The starting design was a nanobody modeled against an MmcQ/YjbR family DNA-binding protein from Listeria, and it lay mainly along a helix near the target's N-terminus. All structures and binding outcomes described here came from computation, not from measurement.

Target sequence: MNYEQTLQEKVALCLTLQGAKETFPFDNKMHALTIGGKIFALIHMYHGDLFVSVKCQPEKIDQLRDEYQSIIPGYHLNKKHWITLVINEKYDVEPKIEMALIQNSYQLIFDKLPKKAQYTVKFSTND

Starting nanobody: QVQLVESGGGSVQAGGSLRLSCAASGSISNIVLVGWFRQAPGKEREGVAALGTNSGRTYYADSVKGRFTVSLDNAKNTVYLQMNSLKPEDTALYYCAAFRLRRTGGGVTAGIAYWGQGTQVTVSA

Here is the predicted structure of the unmutated complex.
């Protein structure tokens, strides 16, 4: 697996979502994907694995961790509300579920934005 | 600079099929994701399908899963969207998009999205 290309693919996948922007609030290795200035995905390398962290409803986290070995509690994030997809040669999350988790995080963040910010996100252009 | 040109749109009756093409030219190295989006009048643009150019992983909106297939012909630098079992609600302007990542000064990677002009798909009942 080419981890640099995989990282960039996950960043690009997040950037397909309306109003999504890539920022680097911590350092140039920590890719923060945002809408309205709020992070919905955090993407970085950790000890040779690719980590993609997304927000999730607390009541769904235990079931997801039971179903997928590659899903762990959010590292460096509020573990009640965040999960991490650990991407390596043993990654077990199929594309449909992966995209659903990213979209779910996006929606959770969007729903808590002020109405003005929601409007800006909805009608921004992605360039 | 990347140029994307869509073709293959048209009018069909419900249940029919169409294949859209998106030919890419220009500085196409380091395109990491290609995808198809659509926008119907009065609606937001939505993602339809995407393909990781290196991983080969494909992603589909729930509304098209099982009916649409995205594929890539590397020799022709062309991405395809095969649309089967078309429904009137699939009527929209279809765009292709390519995501190219470029290393900027200081080691930071920036994402660049390129869009085609769109091709119209109209599905009559």
């Amino acid at each position: 697996m080419n981890y640099e290309q995989t990282l960039q693919e996950k960043v690009a996948l997040c950037l397909t979502l309306q109003g999504a922007k890539e920022t680097f609030p911590f350092d140039n290795k920590m890719h923060a994907l945002t809408i309205g200035g709020k992070i919905f995905a955090l993407i970085h390398m950790y000890h040779g694995d690719l980590f993609v962290s997304v927000k999730c409803q607390p009541e769904k986290i235990d079931q997801l961790r039971d179903e997928y070995q590659s899903i762990i509690p959010g590292y460096h994030l509020n573990k009640k509300h965040w999960i991490t997809l650990v991407i390596n040669e043993k990654y077990d999350v199929e594309p449909k579920i992966e995209m659903a988790l990213i979209q779910n995080s996006y929606q959770l963040i969007f729903d808590k934005l002020p109405k003005k910010a929601q409007y800006t996100v909805k009608f921004s252009t992605n360039d | 600079q990347v140029q994307l040109v869509e073709s293959g749109g048209g009018s069909v009756q419900a249940g029919g099929s169409l294949r859209l093409s998106c030919a890419a030219s220009g500085s196409i190295s380091n395109i990491v994701l290609v995808g198809w989006f659509r926008q119907a009048p009065g609606k937001e643009r939505e993602g339809v399908a995407a393909l990781g150019t290196n991983s080969g992983r494909t992603y589909y909106a729930d509304s098209v899963k099982g009916r649409f297939t995205v594929s890539l012909d590397n020799a022709k630098n062309t991405v395809y969207l095969q649309m089967n079992s078309l429904k009137p609600e699939d009527t929209a302007l279809y765009y292709c998009a390519a995501f190219r990542l470029r290393r900027t000064g200081g080691g930071v990677t920036a994402g660049i999205a390129y869009w085609g002009q769109g091709t119209q798909v109209t599905v009559s009942a």

Residues are numbered sequentially along each chain, without an antibody numbering scheme. The binder's CDR1 met that helix through Val32 and Leu33, CDR3 through Phe99 and Leu101, and the framework through Phe37. From CDR2, Asn54 and Ser55 hydrogen-bonded to target Gln5 and Glu9, respectively, while Arg57 and Tyr59 reached a second helix at target Pro95 and Glu98.

As a result of Phe99Ile in CDR3, much of the predicted affinity toward the target was lost. The phenyl ring had rested against Ala12 and Thr16 on the target's first helix, whereas isoleucine only grazed them. Both side chains are hydrophobic, so the difference probably lay in shape.

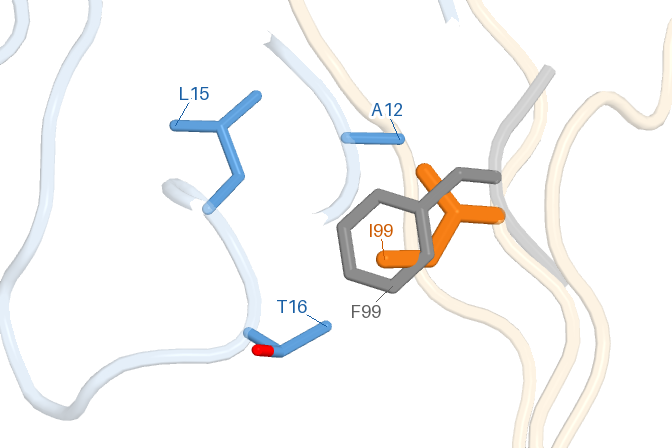
Phe99Ile beside target Ala12, Leu15 and Thr16, with the old side chain gray, the new one orange and target residues blue. In every panel, a dashed line is a polar contact in that particular model; only those that persist from model to model count as bonds in the text.

In the Ser55Arg mutant, predicted recognition of the target was far poorer than in the baseline. The CDR2 serine had hydrogen-bonded to target Glu9. Arginine might seem a natural partner for a glutamate, but it formed no salt bridge and merely brushed target Met1, presumably being too long for so close a partner.

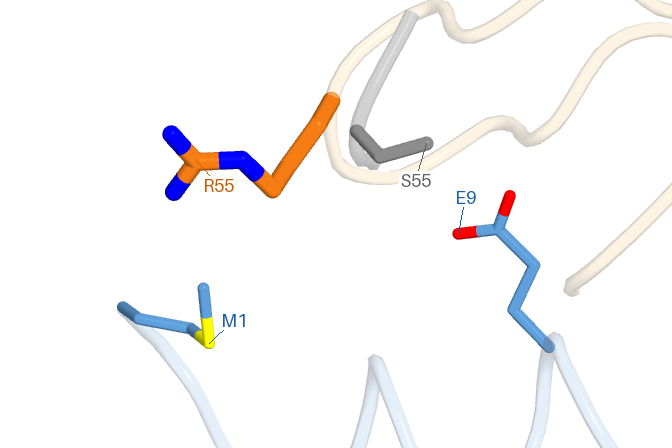
Ser55Arg with target Met1 and Glu9.

What Ser55Tyr + Gly107Asp + Thr109Val did was sharply reduce predicted binding. The mutant could not be placed reliably on the target, so its contacts were unknown. In CDR3, Gly107 had only skimmed target Asn28, and Thr109 target Glu22 and Phe24. Removing the serine that bonded to Glu9 was a plausible cause, although the three replacements were not separated.

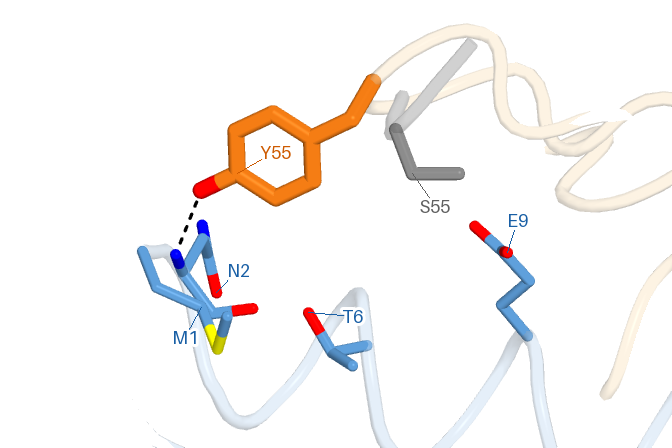
Ser55Tyr, one of the three replacements, near target Met1, Asn2, Thr6 and Glu9.

When Tyr59Ile was modeled, the complex was severely destabilized and no dependable pose emerged. This CDR2 tyrosine had joined two target helices, its ring lying against Leu13 and Pro95 and its hydroxyl bonding to Lys10 and Glu98. Isoleucine has neither the reach nor the polar tip, which likely explained the loss.

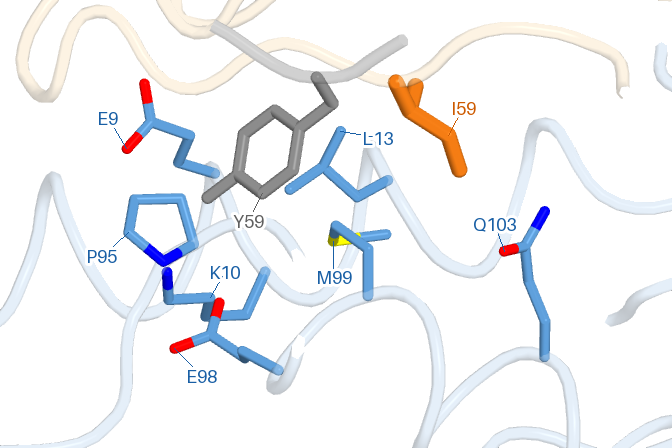
Tyr59Ile among target Lys10, Leu13, Pro95 and Glu98.

With Leu33Asn + Asn54Leu + Leu101Gln, predicted affinity fell steeply, and the binding orientation became uncertain. In the baseline, Leu33 covered target Ala12 and Leu13, Asn54 hydrogen-bonded to Gln5, and Leu101 leaned on Gln8. The mutant put amides in place of two nonpolar contacts and a hydrocarbon in place of a polar one, and any of these could have contributed.

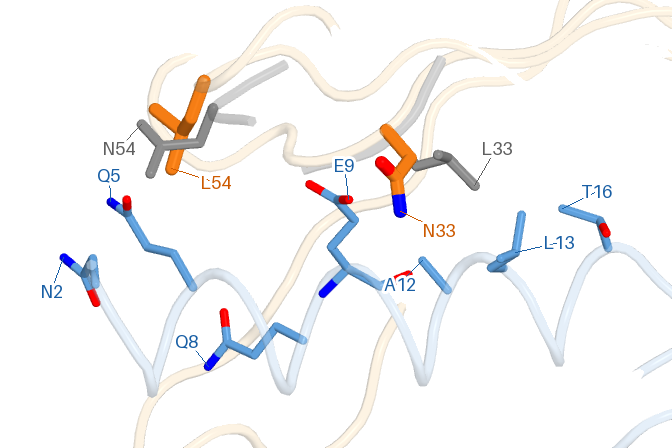
Leu33Asn and Asn54Leu, overlaid on the earlier pose, near target Gln5, Glu9, Ala12 and Leu13.

The Ser55Ile mutant was predicted to recognize the target much less well than the baseline. Isoleucine could not hydrogen-bond to target Glu9 and found no lasting contact of its own. Elsewhere, binder Leu101 gained packing on target Ala12 and binder Thr109 a hydrogen bond to Glu22, but these apparently did not make up for the serine.

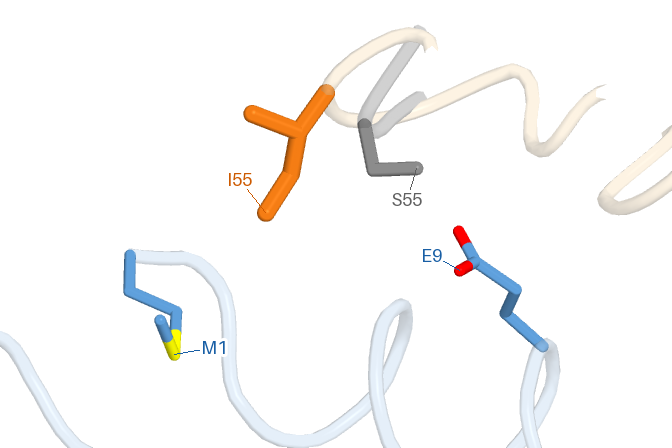
Ser55Ile with target Met1 and Glu9.

Phe99Pro left predicted binding essentially as it was, and the baseline was retained. Proline kept the contact with target Ala12 and exchanged Thr16 for Leu15. Further along CDR3, Val108 settled against target Lys21 and Thr23, and Thr109 formed a backbone-to-backbone hydrogen bond with Glu22, while Asn54 in CDR2 lost its bond to Gln5. An aromatic ring was thus not obligatory at position 99, perhaps because the loop could make compensating contacts.

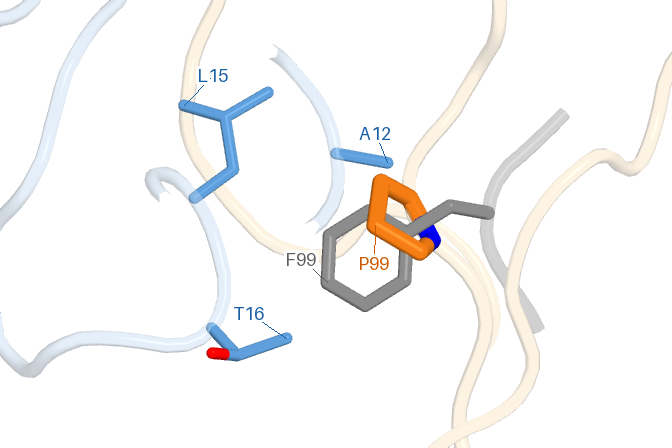
Phe99Pro beside target Ala12, Leu15 and Thr16.

When Ile112Lys was modeled, the complex was stabilized, and this mutant became the baseline. Neither side chain at this CDR3 position held a persistent contact with the target, so the contacts did not explain the gain. Lysine generally suits a solvent-facing site better than isoleucine does, but that remained a conjecture here.

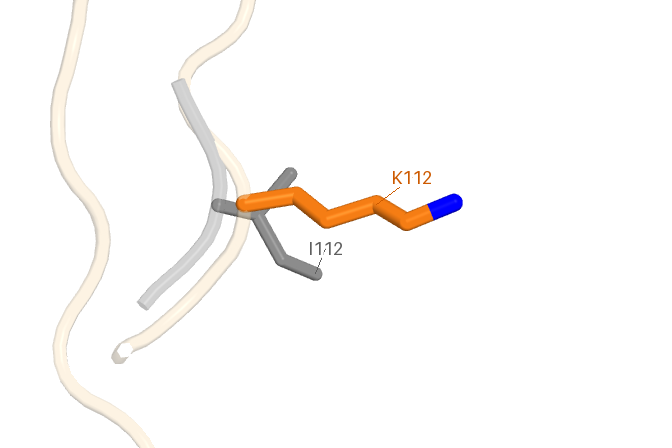
Ile112Lys, with no target residue near enough to be drawn.

As a result of Ser55Asp + Phe99Ile + Leu101His, a large share of the predicted affinity was lost. Aspartate set a negative charge beside target Glu9, where serine had offered a hydrogen bond. Ile99 this time lay against target Ala12, Leu15 and Thr16. His101 kept the leucine's contact with Gln8, gave up Glu4, reached Val11 and hydrogen-bonded to Glu22.

Binder Glu44 and Asp62 gained salt bridges to target Lys122 and Lys96, while binder Arg102 lost its bridge to Glu22. Repulsion at Glu9 was a reasonable suspect, but Phe99Ile had already been costly alone, and the histidine's own effect could not be judged.

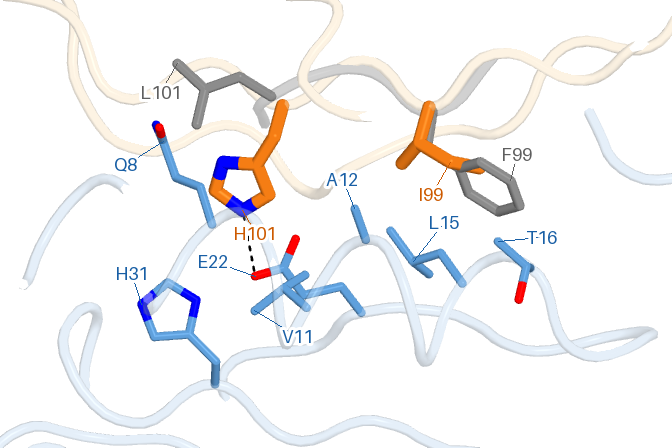
Leu101His and Phe99Ile near target Gln8, Ala12, Thr16 and Glu22, with the old binder overlaid on the new pose.

In the Ala50His + Arg57Val + Val108Tyr mutant, predicted recognition was poorer than in the baseline. His50 in CDR2 packed against target Thr16, where alanine had only grazed Leu13, and Tyr108 gave up the valine's faint contact with Phe24. Val57 still lay on target Pro95 but lacked the arginine's salt bridge to Glu98 and hydrogen bond to the Val93 backbone. Those losses may have outweighed both relief from the like charge of target Lys10 and a new backbone hydrogen bond between binder Asn54 and Glu9.

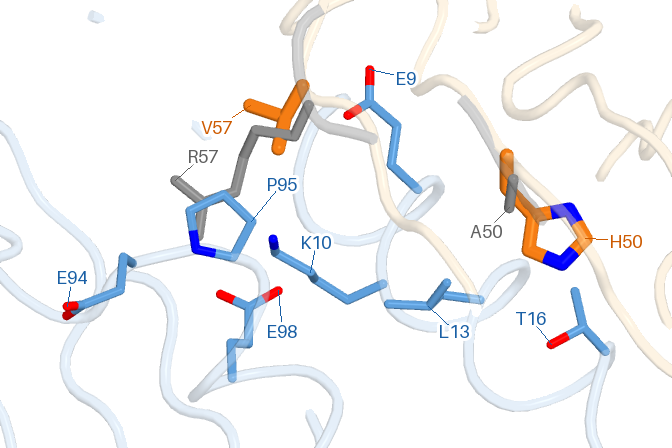
Arg57Val and Ala50His near target Lys10, Leu13, Thr16, Pro95 and Glu98.

What Phe99Tyr did was boost predicted binding, and it joined Ile112Lys in the baseline. Tyrosine kept the packing on target Ala12 and Thr16 and added Leu15, with no hydrogen bond seen for its hydroxyl. Broader coverage by a flat ring probably helped. Touching all three residues was no guarantee, however, since isoleucine had done so in an unfavorable triple mutant.

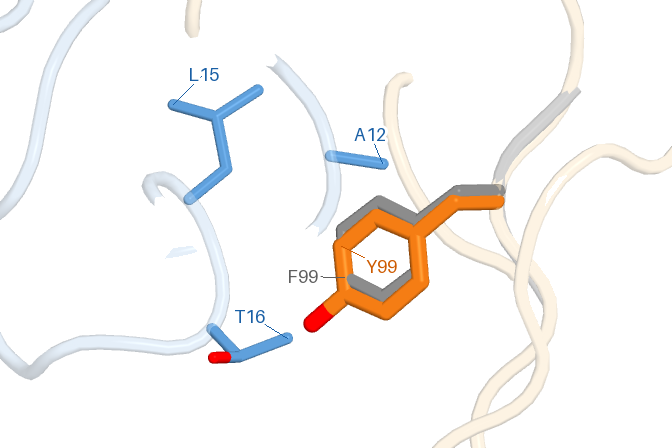
Phe99Tyr beside target Ala12, Leu15 and Thr16.

When Leu101Tyr was modeled, the complex was virtually unaffected, and the leucine was kept. Both side chains leaned on target Gln8, and the larger ring found no further partner. This CDR3 site seemed to tolerate extra bulk without rewarding it.

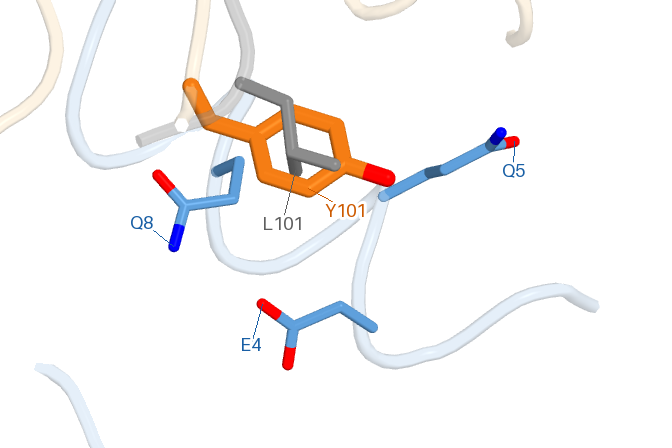
Leu101Tyr near target Glu4, Gln5 and Gln8.

With Ser55Phe, predicted affinity dropped heavily. The ring lay against target Met1, but the hydrogen bond to Glu9 was gone, and binder Tyr59 no longer packed against Glu98. Charged, aliphatic and aromatic replacements had now each fared badly alone, which suggested that this site called for a small hydrogen-bond donor.

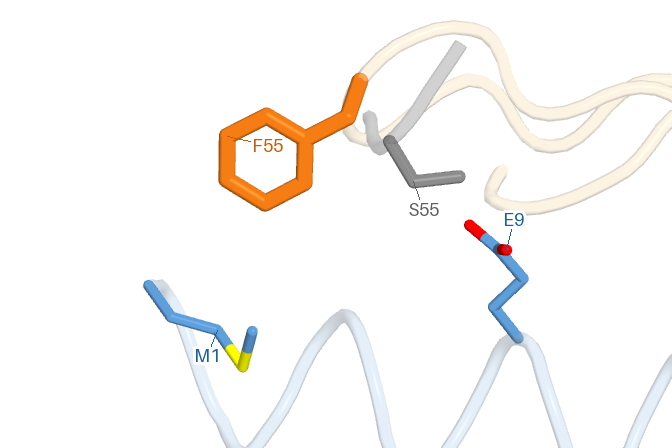
Ser55Phe with target Met1 and Glu9.

In the Val108Ala mutant, predicted recognition was about equal to that of the baseline, which stayed unchanged. The CDR3 valine had just skimmed target Glu22 and Thr23, and alanine did likewise with Glu22 and Phe24. Trimming so loosely engaged a side chain apparently cost little.

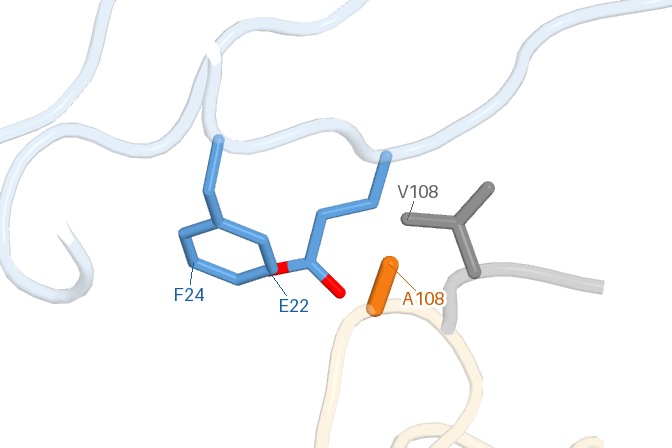
Val108Ala near target Glu22 and Phe24, with the old binder overlaid on the new pose.

The effect of Tyr59Lys was to reduce predicted binding drastically, leaving no trustworthy pose. In this baseline the tyrosine hydrogen-bonded to target Lys10 and Glu98 and nestled against Leu13, Pro95, Glu98 and Met99. Lysine could in principle pair with Glu98, but it would bring a like charge toward Lys10 and no flat surface. Together with the isoleucine result, this suggested that the site favored a ring and a neutral polar tip in one residue.

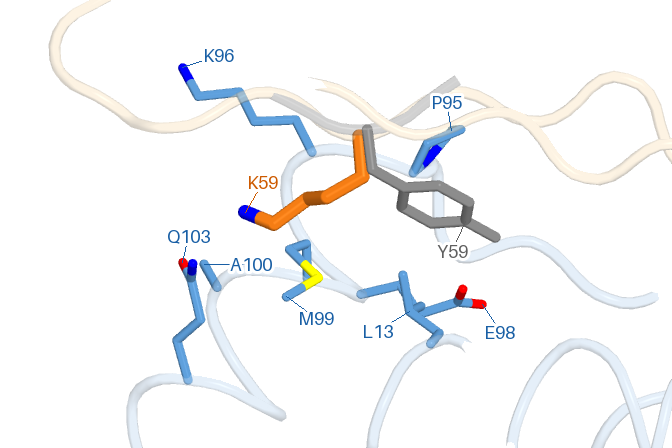
Tyr59Lys, overlaid on the earlier pose, near target Leu13, Pro95, Glu98 and Met99.

When Ile31Phe + Gly105Pro + Gly106Ser was modeled, the complex was stabilized, and all three replacements entered the baseline. None of the new residues, in CDR1 or CDR3, touched the target consistently, and of the old ones only Gly105 had brushed Asn28. The backbone of binder Gly111 gained a hydrogen bond to target Glu22, while binder Glu44 and Leu101 lost their packing on Lys122 and Gln8, respectively. Replacing two glycines may have stiffened CDR3 in a useful shape, but no single replacement could be credited.

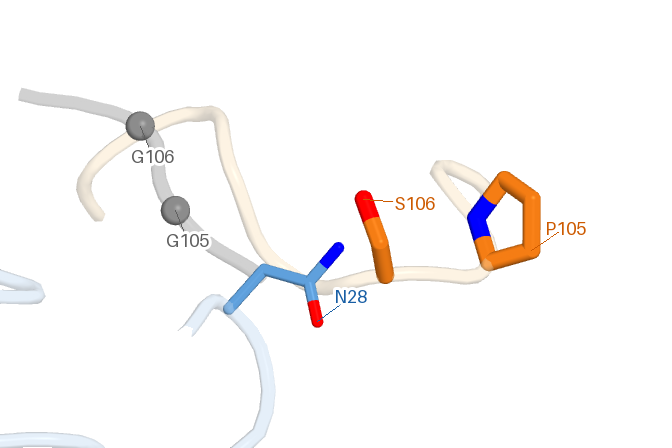
Gly105Pro and Gly106Ser near target Asn28, with the old binder overlaid on the new pose.

As a result of Thr109Asn, predicted affinity was neither appreciably gained nor lost, and the threonine stayed. Its light contact with target Glu22 and Phe24 disappeared, as did the bond between the binder's Gly111 backbone and Glu22. That bond was therefore unlikely to be the sole source of the preceding gain.

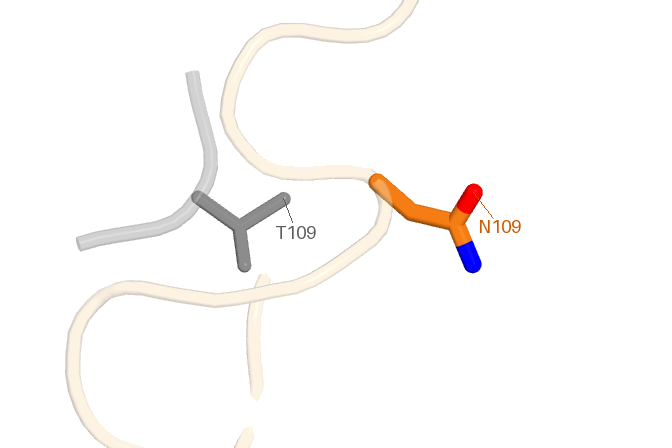
Thr109Asn, with the old binder overlaid on the new pose and no target residue near enough to be drawn.

In the Ala110Lys mutant, predicted recognition was poorer than in the baseline. The CDR3 alanine had sat snugly against target Glu22, which lysine hardly touched despite its opposite charge. Binder Arg102 lost both its salt bridge to Glu22 and its backbone hydrogen bond to Gln8, and Leu101 shifted from target Gln5 to Gln8. The longer side chain seemed to have unsettled the loop without forming an ion pair of its own.

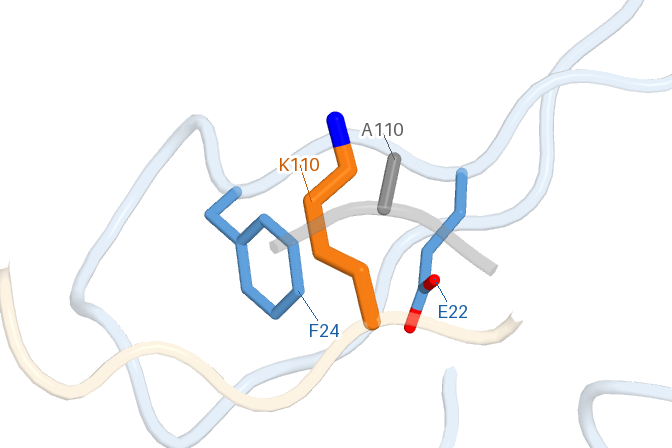
Ala110Lys near target Glu22 and Phe24.

The best design overall carried Ile31Phe + Phe99Tyr + Gly105Pro + Gly106Ser + Ile112Lys. It was predicted to bind far better than the starting nanobody, with a confidently modeled interface in which binder Lys112 and Trp115 also lay against target Asp127.

Final nanobody: QVQLVESGGGSVQAGGSLRLSCAASGSISNFVLVGWFRQAPGKEREGVAALGTNSGRTYYADSVKGRFTVSLDNAKNTVYLQMNSLKPEDTALYYCAAYRLRRTPSGVTAGKAYWGQGTQVTVSA

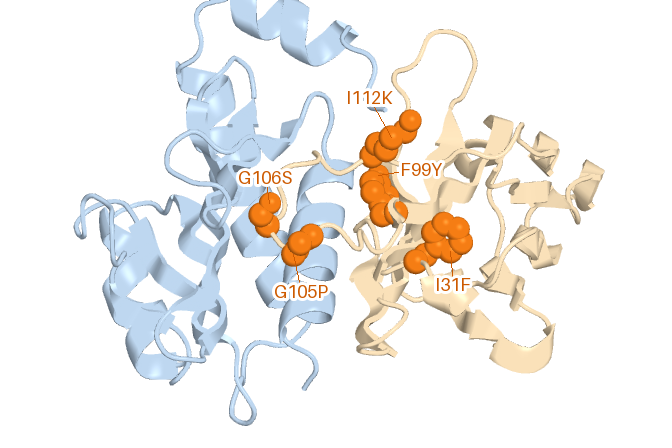
The whole final complex, with the target pale blue, the binder pale orange and the side chains that differ from the start shown as orange spheres.

Overall, the predictions favored a binder that kept its CDR2 anchors: a small serine at position 55 to hydrogen-bond with target Glu9, and a tyrosine at position 59 to span Leu13 and Pro95 while bonding to Lys10 and Glu98. Arg57, paired with target Glu98, and Leu33, covering Ala12, also appeared worth keeping, although both were changed only in combinations. Over target Ala12, Leu15 and Thr16, position 99 did best with tyrosine, accepted phenylalanine or proline, and did poorly with isoleucine.

Around target Glu22, the models favored a compact Ala110 and an undisturbed salt bridge from Arg102. Positions 101, 108 and 109 tolerated the single replacements tried, while Lys112 and the combination of Phe31, Pro105 and Ser106 helped for reasons the contacts left unclear. The predictions argued against bulk or negative charge at position 55, against removing the tyrosine at 59, and against assuming that a long basic side chain would pair with a target glutamate simply because it was nearby.